A nanobody against an ApeI dehydratase-like protein

The target was an ApeI dehydratase-like domain-containing protein from Alteromonadaceae, or possibly one domain of it: MTDIHALKALFNAQEGPDITAIKMDEASAEITLKVSEDLAWFDGHFPDHKVLPGVVQIDWAGKLAKALFISDSRFHQLTNIKFKTMVMPGAQMQLTLNHNADKGSVSFHFSNETDSFSTGSFKFSAS

The starting binder was a 123-residue nanobody: QLQLVETGGGLVKPGGSLRLSCVVSGFTYRLYVDAWVRQAPGKELEWVSSIFPPYGYTYYEDSVKGRFTISTDNAKNTLYLQMSSLKPEDTAVYYCARGSDGSFDDVGAFDHWGQGTQVTVSS

Modelled complex:
């Protein structure tokens, strides 16, 4: 399923990524997105230094990974989380997702041409 | 404006149990990491446990694993730490904390803190 409109529907318009493109195969996806300057997440975080919260990056990656690869399973753990570079309002990013069915995981990486923003792995099980 | 208030501390004998509560009030994002952090007399802050409530992920420092349980009650905006099999080395001021950084065990990642509640484990 590669319908951008369905992916956008996972989020409130004021809270979600502005998804503009997706490339996908059986085990991976590359999602092009923009961090809108108008996102509600920037209200109060922080008044003189606005950055996209790390928990929001986790939420975006998790919802997209679940929708694309593991709709009937539940993530039960997030491992190897690293936040390397702050994500500013207006940022354009690529989200890379890699599904490893043998390990029961989906890894995520937010990046652009010059920066790595965050990485991590969601672990899932049938129950 | 976000306020965190701990209760439930006290004096308990080794092997005993306590349940700490942290009531959260004021403005909050719906995505956050909640944690318990403790400070023993003369020691640095030590991360104890974290929960990511939207997804239910829980994490524990090794020395409390199996003895402490972190949980939340979203209807009451309350974070809990159920402590059992308490040892004298668990004696500390316990703080609840909340952050949006996304880290679970880095004390520096928490933006909002309670005032703390004293737990004393002694015979």
């Amino acid at each position: 399923m590669t319908d951008i409109h369905a992916l956008k529907a996972l989020f409130n318009a004021q809270e979600g990524p502005d998804i503009t493109a997706i490339k996908m195969d059986e085990a991976s996806a590359e999602i092009t997105l923009k961090v809108s300057e108008d996102l509600a997440w920037f209200d109060g975080h922080f008044p003189d230094h606005k950055v996209l919260p790390g928990v929001v990056q986790i939420d975006w990656a998790g919802k997209l990974a679940k929708a694309l690869f593991i709709s009937d399973s539940r993530f039960h753990q997030l491992t190897n989380i690293k936040f390397k570079t702050m994500v500013m309002p207006g940022a354009q990013m690529q989200l890379t997702l890699n599904h490893n069915a043998d390990k029961g995981s989906v890894s995520f990486h937010f990046s652009n041409e010059t920066d790595s923003f965050s990485t991590g792995s969601f672990k899932f099980s049938a129950s | 404006q976000l306020q965190l208030v701990e209760t439930g501390g006290g004096l308990v004998k080794p092997g005993g149990s306590l349940r700490l509560s942290c009531v959260v009030s004021g403005f909050t994002y719906r995505l956050y990491v909640d944690a318990w952090v403790r400070q023993a007399p003369g020691k640095e802050l030590e991360w104890v446990s974290s929960i990511f409530p939207p997804y239910g992920y829980t994490y524990y420092e090794d020395s409390v694993k199996g003895r402490f349980t972190i949980s939340t009650d979203n209807a009451k905006n309350t974070l809990y730490l159920q402590m059992s099999s308490l040892k004298p080395e668990d004696t500390a001021v316990y703080y609840c904390a909340r952050g949006s950084d996304g880290s679970f065990d880095d004390v520096g990642a928490f933006d909002h803190w309670g005032q703390g509640t004293q737990v004393t484990v002694s015979s």

The site included target loop residues Trp41, His45 and Phe46, a helical stretch from Gly54 to Lys63, and a patch from Phe75 to Leu78. The binder's CDR1 lay against target Trp41, with binder Leu31 also reaching the helix. In CDR2, Phe52 rested on target Val55 and Ile58, Tyr55 hydrogen-bonded to target Asp59, and Tyr57 covered the patch. In CDR3, Ser100 made backbone hydrogen bonds with target Gly54 and Val55. Numbering is sequential along each chain and follows no antibody scheme. All structures and effects on binding were computed predictions rather than measurements.

The first step put histidine in place of Tyr29 and serine in place of Arg30. Tyr29 had touched target Trp41 and His45 and bonded to the backbone of Trp41 and Asp43. Arg30 had contacted target Trp41 and formed a salt bridge with Glu15, but lay near Lys63. The prediction was an improvement on the starting binder, and this variant became the parent sequence, the best design so far and the base for further edits. His29 kept the target Trp41 contact and Asp43 bond, while Ser30 only grazed Trp41. Relief of repulsion from target Lys63 may have outweighed the lost salt bridge.

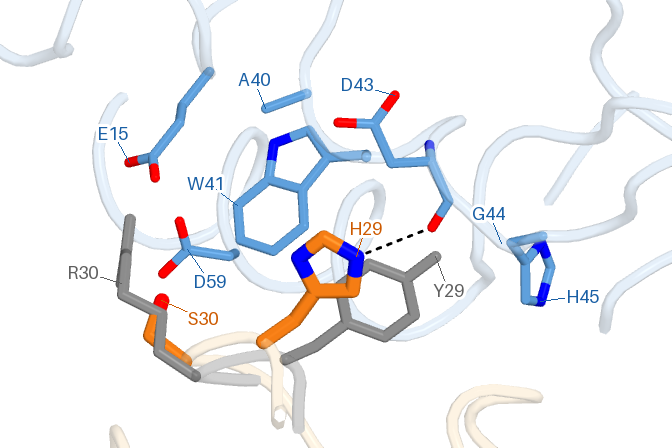
Histidine in place of Tyr29 and serine in place of Arg30, with old side chains gray, new ones orange, and target residues, including Glu15, Trp41 and Asp43, blue. In every panel, a dashed line is a polar contact in that particular model; the discussion ignores those that don't recur across predictions.

Next came phenylalanine in place of Tyr57, valine in place of Tyr59 and tyrosine in place of Phe104. Tyr57 had covered target Phe75 to Leu78, Tyr59 had touched target Gln77 and bonded to the Leu78 backbone, and Phe104 had met target Leu78 and Ile81. Introduced together, these edits were a setback for predicted binding and were dropped. Phe57 added target Phe122, but Val59 lost the hydrogen bond and Tyr104 kept only target Ile81. The looser hold around target Leu78 was a plausible cause.

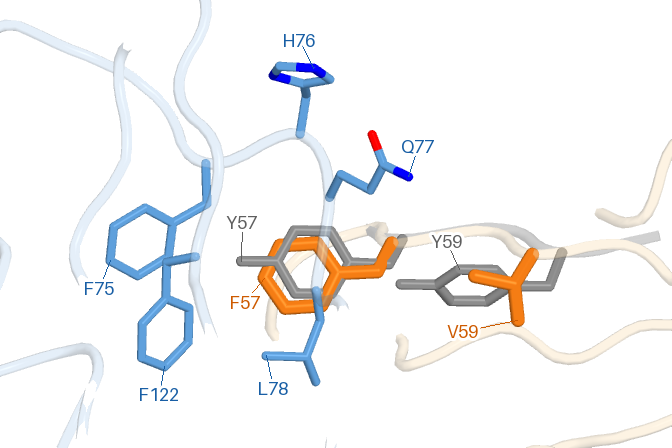
Phenylalanine in place of Tyr57 and valine in place of Tyr59, beside target Phe75 to Leu78 and Phe122.

Phenylalanine in place of Tyr57 was then combined with glycine in place of both Asp101 and Ser103. Tyr57 had lain on the same patch, Asp101 had brushed target Gly54, Val55 and Phe83, and Ser103 only the last of these. Predicted affinity increased greatly, making this variant the parent sequence. Phe57 again reached target Phe122, and the glycines kept the same faint contacts. A ring without a hydroxyl may have suited the aromatic patch, and the glycines may have let CDR3 settle more easily, but their shares could not be separated.

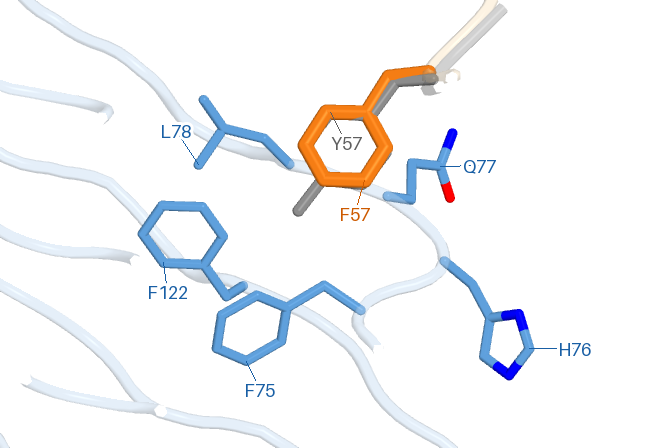
Phenylalanine in place of Tyr57, with target Phe75 to Leu78 and Phe122.

The fourth step put tyrosine in place of Phe57 and arginine in place of Ser100. Phe57 had contacted target Phe75 to Leu78 and Phe122. Ser100, besides its backbone bonds, had bonded to target His45 and touched Pro53. The computed result was a large regression, and the parent sequence stayed. Tyr57 lost target His76 and Phe122, while Arg100 gained bonds to the backbone of target Trp41 and Asp43. These apparently did not repay the lost packing or the cost of confining a charged side chain.

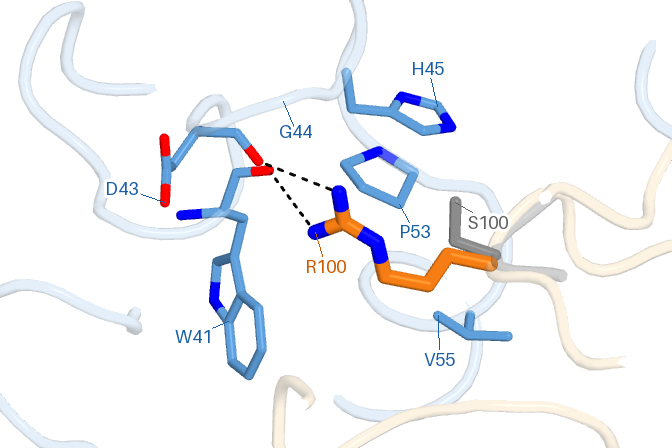
Arginine in place of Ser100, near target Trp41, Asp43, His45 and Pro53.

The fifth step placed arginine in place of both Ser30 and Gly101, and leucine in place of Gly102. Ser30 had skimmed target Trp41, and both glycines had lightly met the target helix and Phe83. In this binder, the edits were a major setback for modelled binding and were discarded. The arginines formed salt bridges with target Glu15 and Asp48, and Leu102 contacted target Val55, Ile58 and Phe83. However, Arg30 again approached target Lys63 and Phe104 left target Leu78, suggesting repulsion and a displaced CDR3.

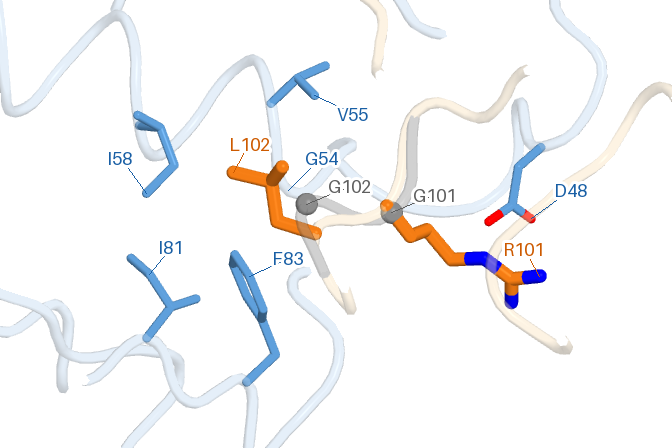
Leucine in place of Gly102 and arginine in place of Gly101, with target Asp48, Val55, Ile58 and Phe83.

The sixth step put proline in place of His29, serine in place of Pro54 and valine in place of Ser100. His29 had engaged target Trp41 and Asp43, Pro54 had no lasting contact, and Ser100 had held target His45 and Pro53 to Val55. The variant's expected affinity increased, and it became the parent sequence. Pro29 lay against target Trp41 and Phe46, and Val100 against target Pro53 and Val55 with its backbone bonds intact, while Ser54 found no regular partner. Binder Phe27 gained target His45 and Phe46, and Ser30 bonded to target Glu15. Nonpolar packing seemed to serve this region better than the hydrogen bonds it replaced.

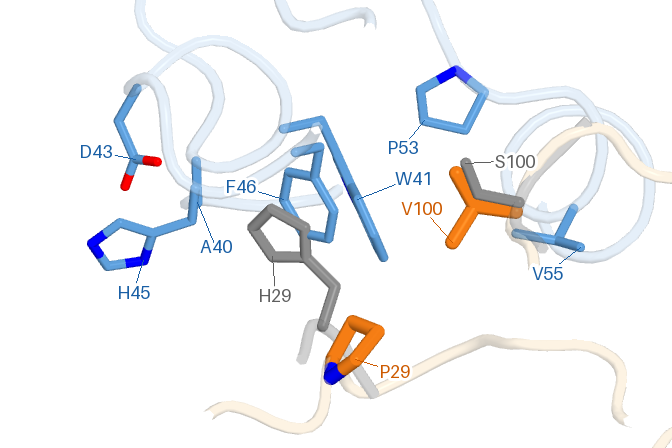
Valine in place of Ser100 and proline in place of His29, among target Trp41, Phe46, Pro53 and Val55.

Methionine in place of Leu31, asparagine in place of Tyr59 and tyrosine in place of Gly99 followed. Leu31 had nestled among target Trp41, Val55, Val56 and Asp59, Tyr59 had bonded to target Gln77 and Leu78, and Gly99 had grazed target Val55. The prediction was a steep regression from the parent sequence, which was retained. The variant could not be placed reliably on the target, so contacts offered no explanation. Crowding at binder position 99 was one possibility.

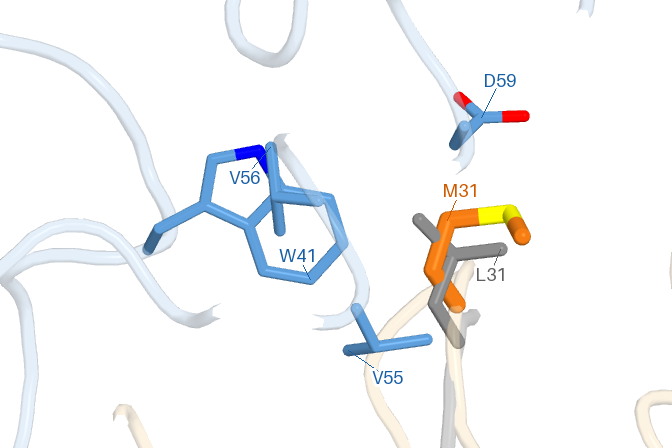
Methionine in place of Leu31, with target Trp41, Val55, Val56 and Asp59.

The eighth step put glycine in place of Ser30 and asparagine in place of both Tyr32 and Phe57. Ser30 had bonded to target Glu15, Tyr32 had brushed target Val55, and Phe57 had covered the aromatic patch. Together, the edits were a severe setback for predicted binding and were not kept. No dependable binding geometry emerged. A small polar amide was probably a poor substitute for the Phe57 ring.

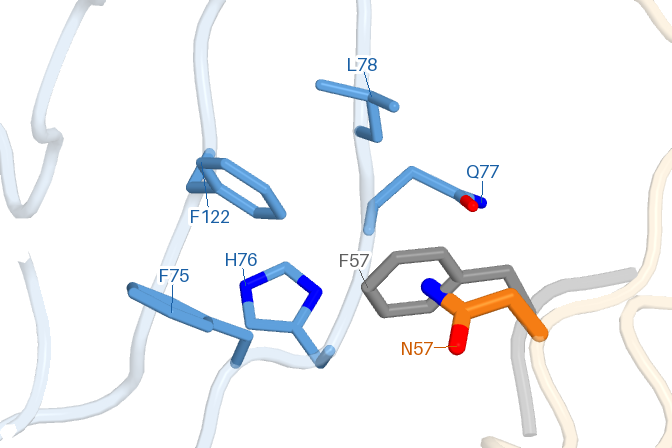
Asparagine in place of Phe57, overlaid on the parent's pose beside target Phe75 to Leu78 and Phe122.

The ninth step brought arginine in place of Phe27, alanine in place of Phe57 and leucine in place of Val100. On the target, these had respectively touched His45 and Phe46, the aromatic patch, and Pro53 to Val55. Computed affinity decreased sharply, leaving the parent sequence unchanged. The variant's position was uncertain, but removing two contacting rings likely cost much of the packing.

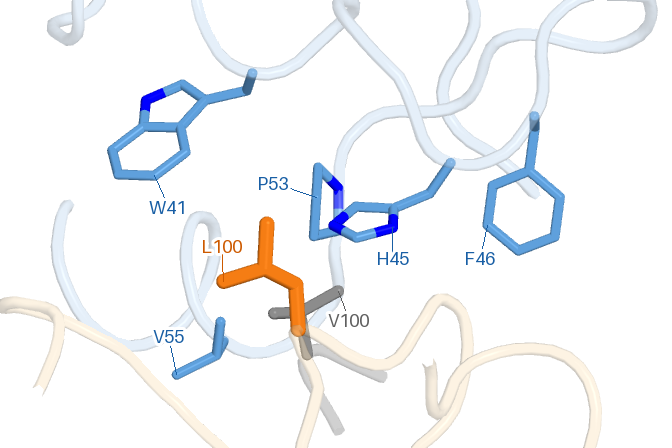
Leucine in place of Val100, near target Trp41, Phe46, Pro53 and Val55.

The tenth step put threonine in place of Tyr55, alanine in place of Tyr59 and isoleucine in place of Phe104. Tyr55 had engaged target Asp59 and Phe75, Tyr59 target Gln77 and Leu78, and Phe104 target Leu78 and Ile81. This was a large predicted regression from the parent sequence and was set aside. The modelled complex was too uncertain to read, though the smaller side chains presumably could not span the gaps that three rings had filled.

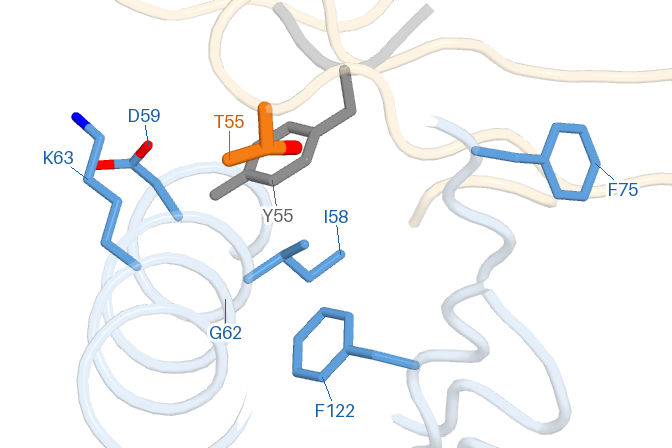
Threonine in place of Tyr55, with target Ile58, Asp59 and Phe75.

Then came tyrosine in place of Leu31 and lysine in place of Phe104. Leu31 had sat between target Trp41 and the helix, and Phe104 on target Leu78 and Ile81. Introduced into this binder, the pair was a heavy setback for expected binding and was dropped. No trustworthy arrangement was found. Tyrosine may have been too bulky for leucine's space, and lysine brought charge to a nonpolar surface.

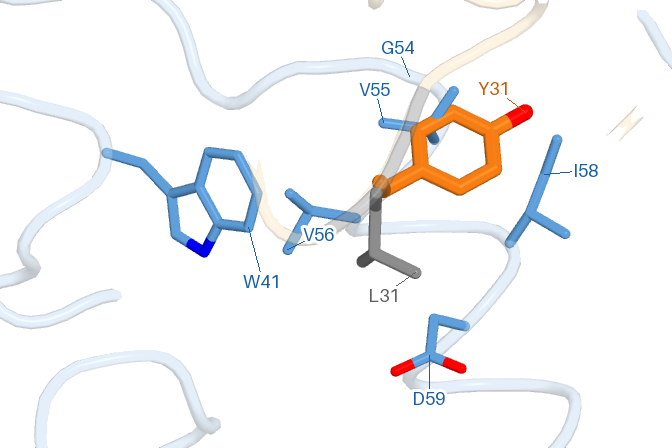
Tyrosine in place of Leu31, overlaid on the parent's pose with target Trp41, Val55, Val56 and Asp59.

The twelfth step put tyrosine in place of Phe57, which had reached target Phe122 across the patch, and glycine in place of Val100, which had rested on target Pro53 and Val55. The variant's predicted affinity fell far below that of the parent sequence, which stood. Its contacts could not be assigned with confidence. Glycine removed valine's packing surface, and the added hydroxyl may have fitted the patch poorly.

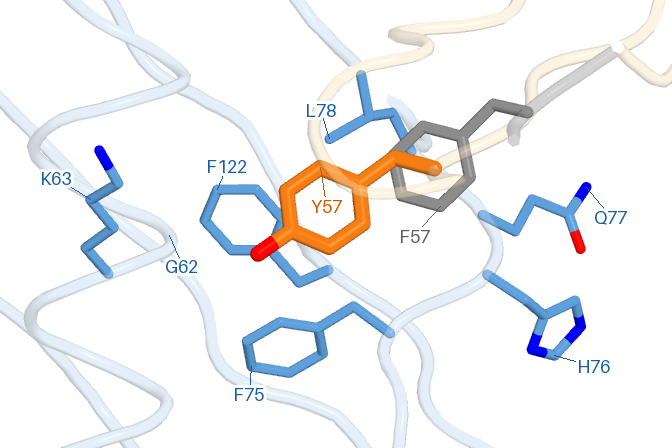
Tyrosine in place of Phe57, near target Phe75 to Leu78 and Phe122.

The next edits were proline in place of Phe57, tyrosine in place of Phe104 and leucine in place of His112. Both phenylalanines had contacted target Leu78 and its surroundings, while His112 had just reached target Pro47. The modelled outcome was a large regression, so none was carried forward. The binder had no well-defined placement. Proline removed the aromatic ring and may also have distorted CDR2.

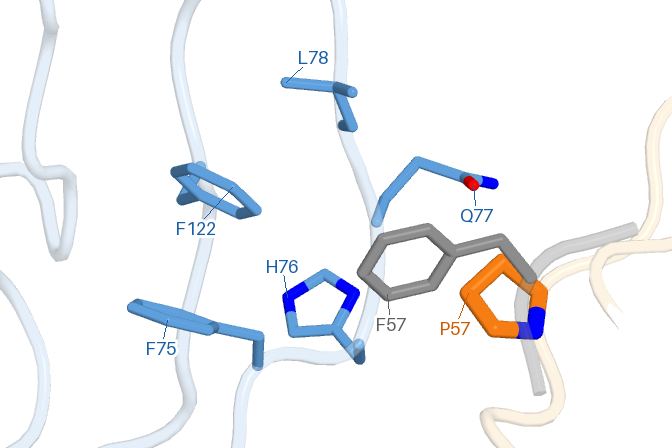
Proline in place of Phe57, overlaid on the parent's pose by target Phe75 to Leu78 and Phe122.

The fourteenth step combined tyrosine in place of Leu31, glutamine in place of Phe57 and methionine in place of Gly102. Leu31 had touched target Trp41 and the helix, Phe57 the aromatic patch, and Gly102, faintly, the helix and target Ile81 and Phe83. These edits were a major setback for computed binding and were discarded. Without a reliable complex, crowding at the helix and loss of the ring remained only plausible causes.

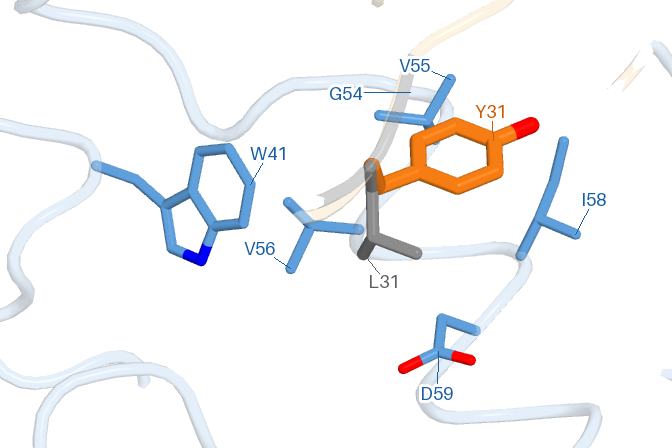
Tyrosine in place of Leu31, superimposed on the parent's pose near target Trp41, Val55 and Asp59.

The fifteenth step put isoleucine in place of Tyr59, phenylalanine in place of Gly101 and alanine in place of Gly102. Tyr59 had bonded to target Gln77 and Leu78, and the glycines had skimmed the target helix and Phe83. Expected affinity decreased greatly, and the parent sequence was kept. Phe101 gained target Phe46 and Val51, and Ala102 pressed on target Phe83. However, Ile59 made no lasting contact, Phe27 lost target His45 and Phe46, and Pro29 lost target Trp41. Added bulk in CDR3 appeared to compete with CDR1.

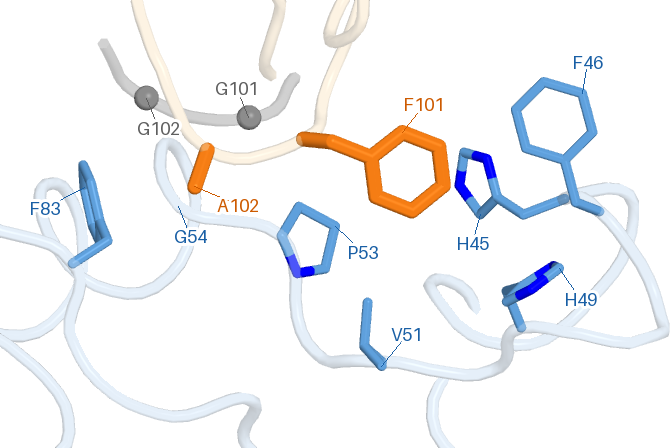
Phenylalanine in place of Gly101 and alanine in place of Gly102, with target Phe46, Val51 and Phe83.

Isoleucine in place of Tyr55 came next, with methionine in place of Val100. Tyr55 had bonded to target Asp59 and touched Phe75, and Val100 had met target Pro53 and Val55. The prediction was a steep regression from the parent sequence, which stayed. Ile55 kept only target Phe75, although binder Ser54 picked up a bond to target Asp59. Met100 extended to target Trp41 and Phe46, while Pro29 lost target Trp41 and Phe104 lost target Ile81. The longer side chain may have gained contacts at its neighbours' expense.

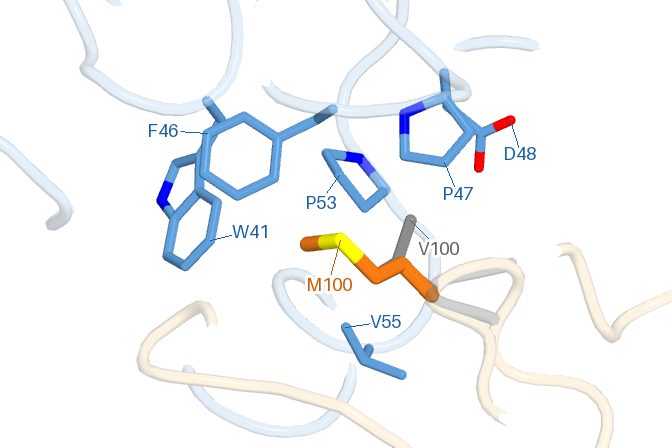
Methionine in place of Val100, among target Trp41, Phe46, Pro53 and Val55.

The seventeenth step put tyrosine in place of both Pro29 and Phe57, and aspartate in place of Gly101, restoring three starting residues. Pro29 had touched target Trp41 and Phe46, Phe57 the aromatic patch, and Gly101, lightly, target Gly54, Val55 and Phe83. In this binder, the edits were a large setback for predicted binding and were dropped. Tyr29 bonded to the backbone of target Trp41 and Asp43, and Asp101 to target His45. Yet Tyr57 missed target Phe122, Phe27 lost its packing, and Ser30 lost target Glu15. Extra hydrogen bonds again seemed a poor exchange for nonpolar contact.

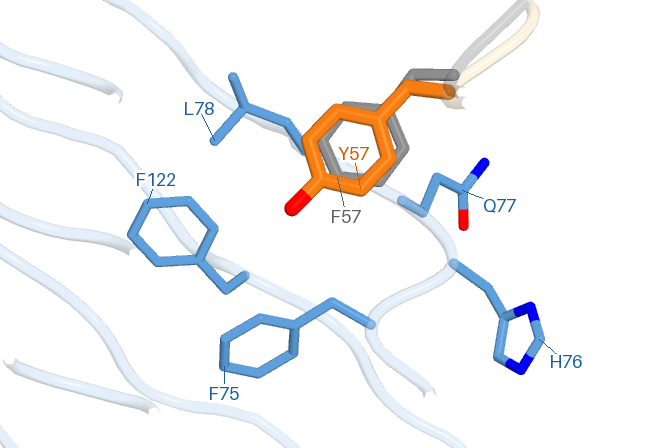
Tyrosine in place of Phe57, beside target Phe75 to Leu78 and Phe122.

The best design came from the sixth step and was predicted to bind far better than the start. It carried Pro29, Ser30, Ser54, Phe57, Val100, Gly101 and Gly103: QLQLVETGGGLVKPGGSLRLSCVVSGFTPSLYVDAWVRQAPGKELEWVSSIFPSYGFTYYEDSVKGRFTISTDNAKNTLYLQMSSLKPEDTAVYYCARGVGGGFDDVGAFDHWGQGTQVTVSS

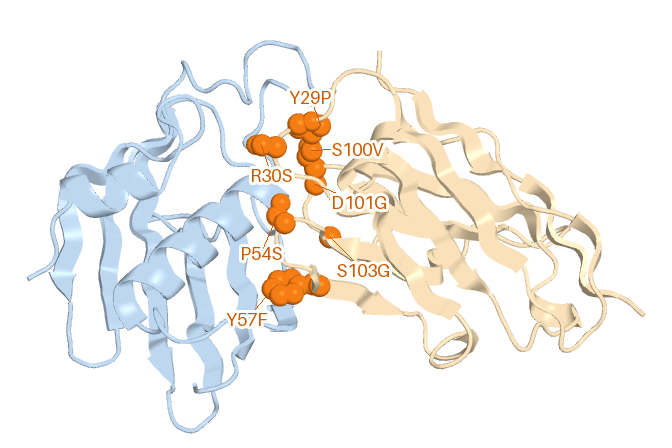
The final complex, with the target pale blue, the binder pale orange and side chains that differ from the start as orange spheres.

Because every step combined edits, preferences at single positions remained inferences. The predictions favored aromatic binder residues around the target's Phe75 to Leu78 patch: Phe57 reaching target Phe122, Tyr59 bonding to target Gln77 and Leu78, and Phe104 covering target Leu78 and Ile81. Along the target helix, they favored keeping binder Leu31 and Tyr55, alongside the never-edited Phe52, with a compact valine at 100 whose backbone bonded to target Gly54 and Val55. The target loop bearing Trp41, His45 and Phe46 was best matched by nonpolar binder Phe27 and Pro29, with a small neutral Ser30 facing target Glu15. Glycines suited binder positions 101 to 103. The changes to avoid, by these predictions, were removing interface rings, adding hydroxyls to Phe57 or Phe104, placing positive charge near target Lys63, and putting long, bulky or charged side chains at binder positions 99 to 102, even where they made new contacts.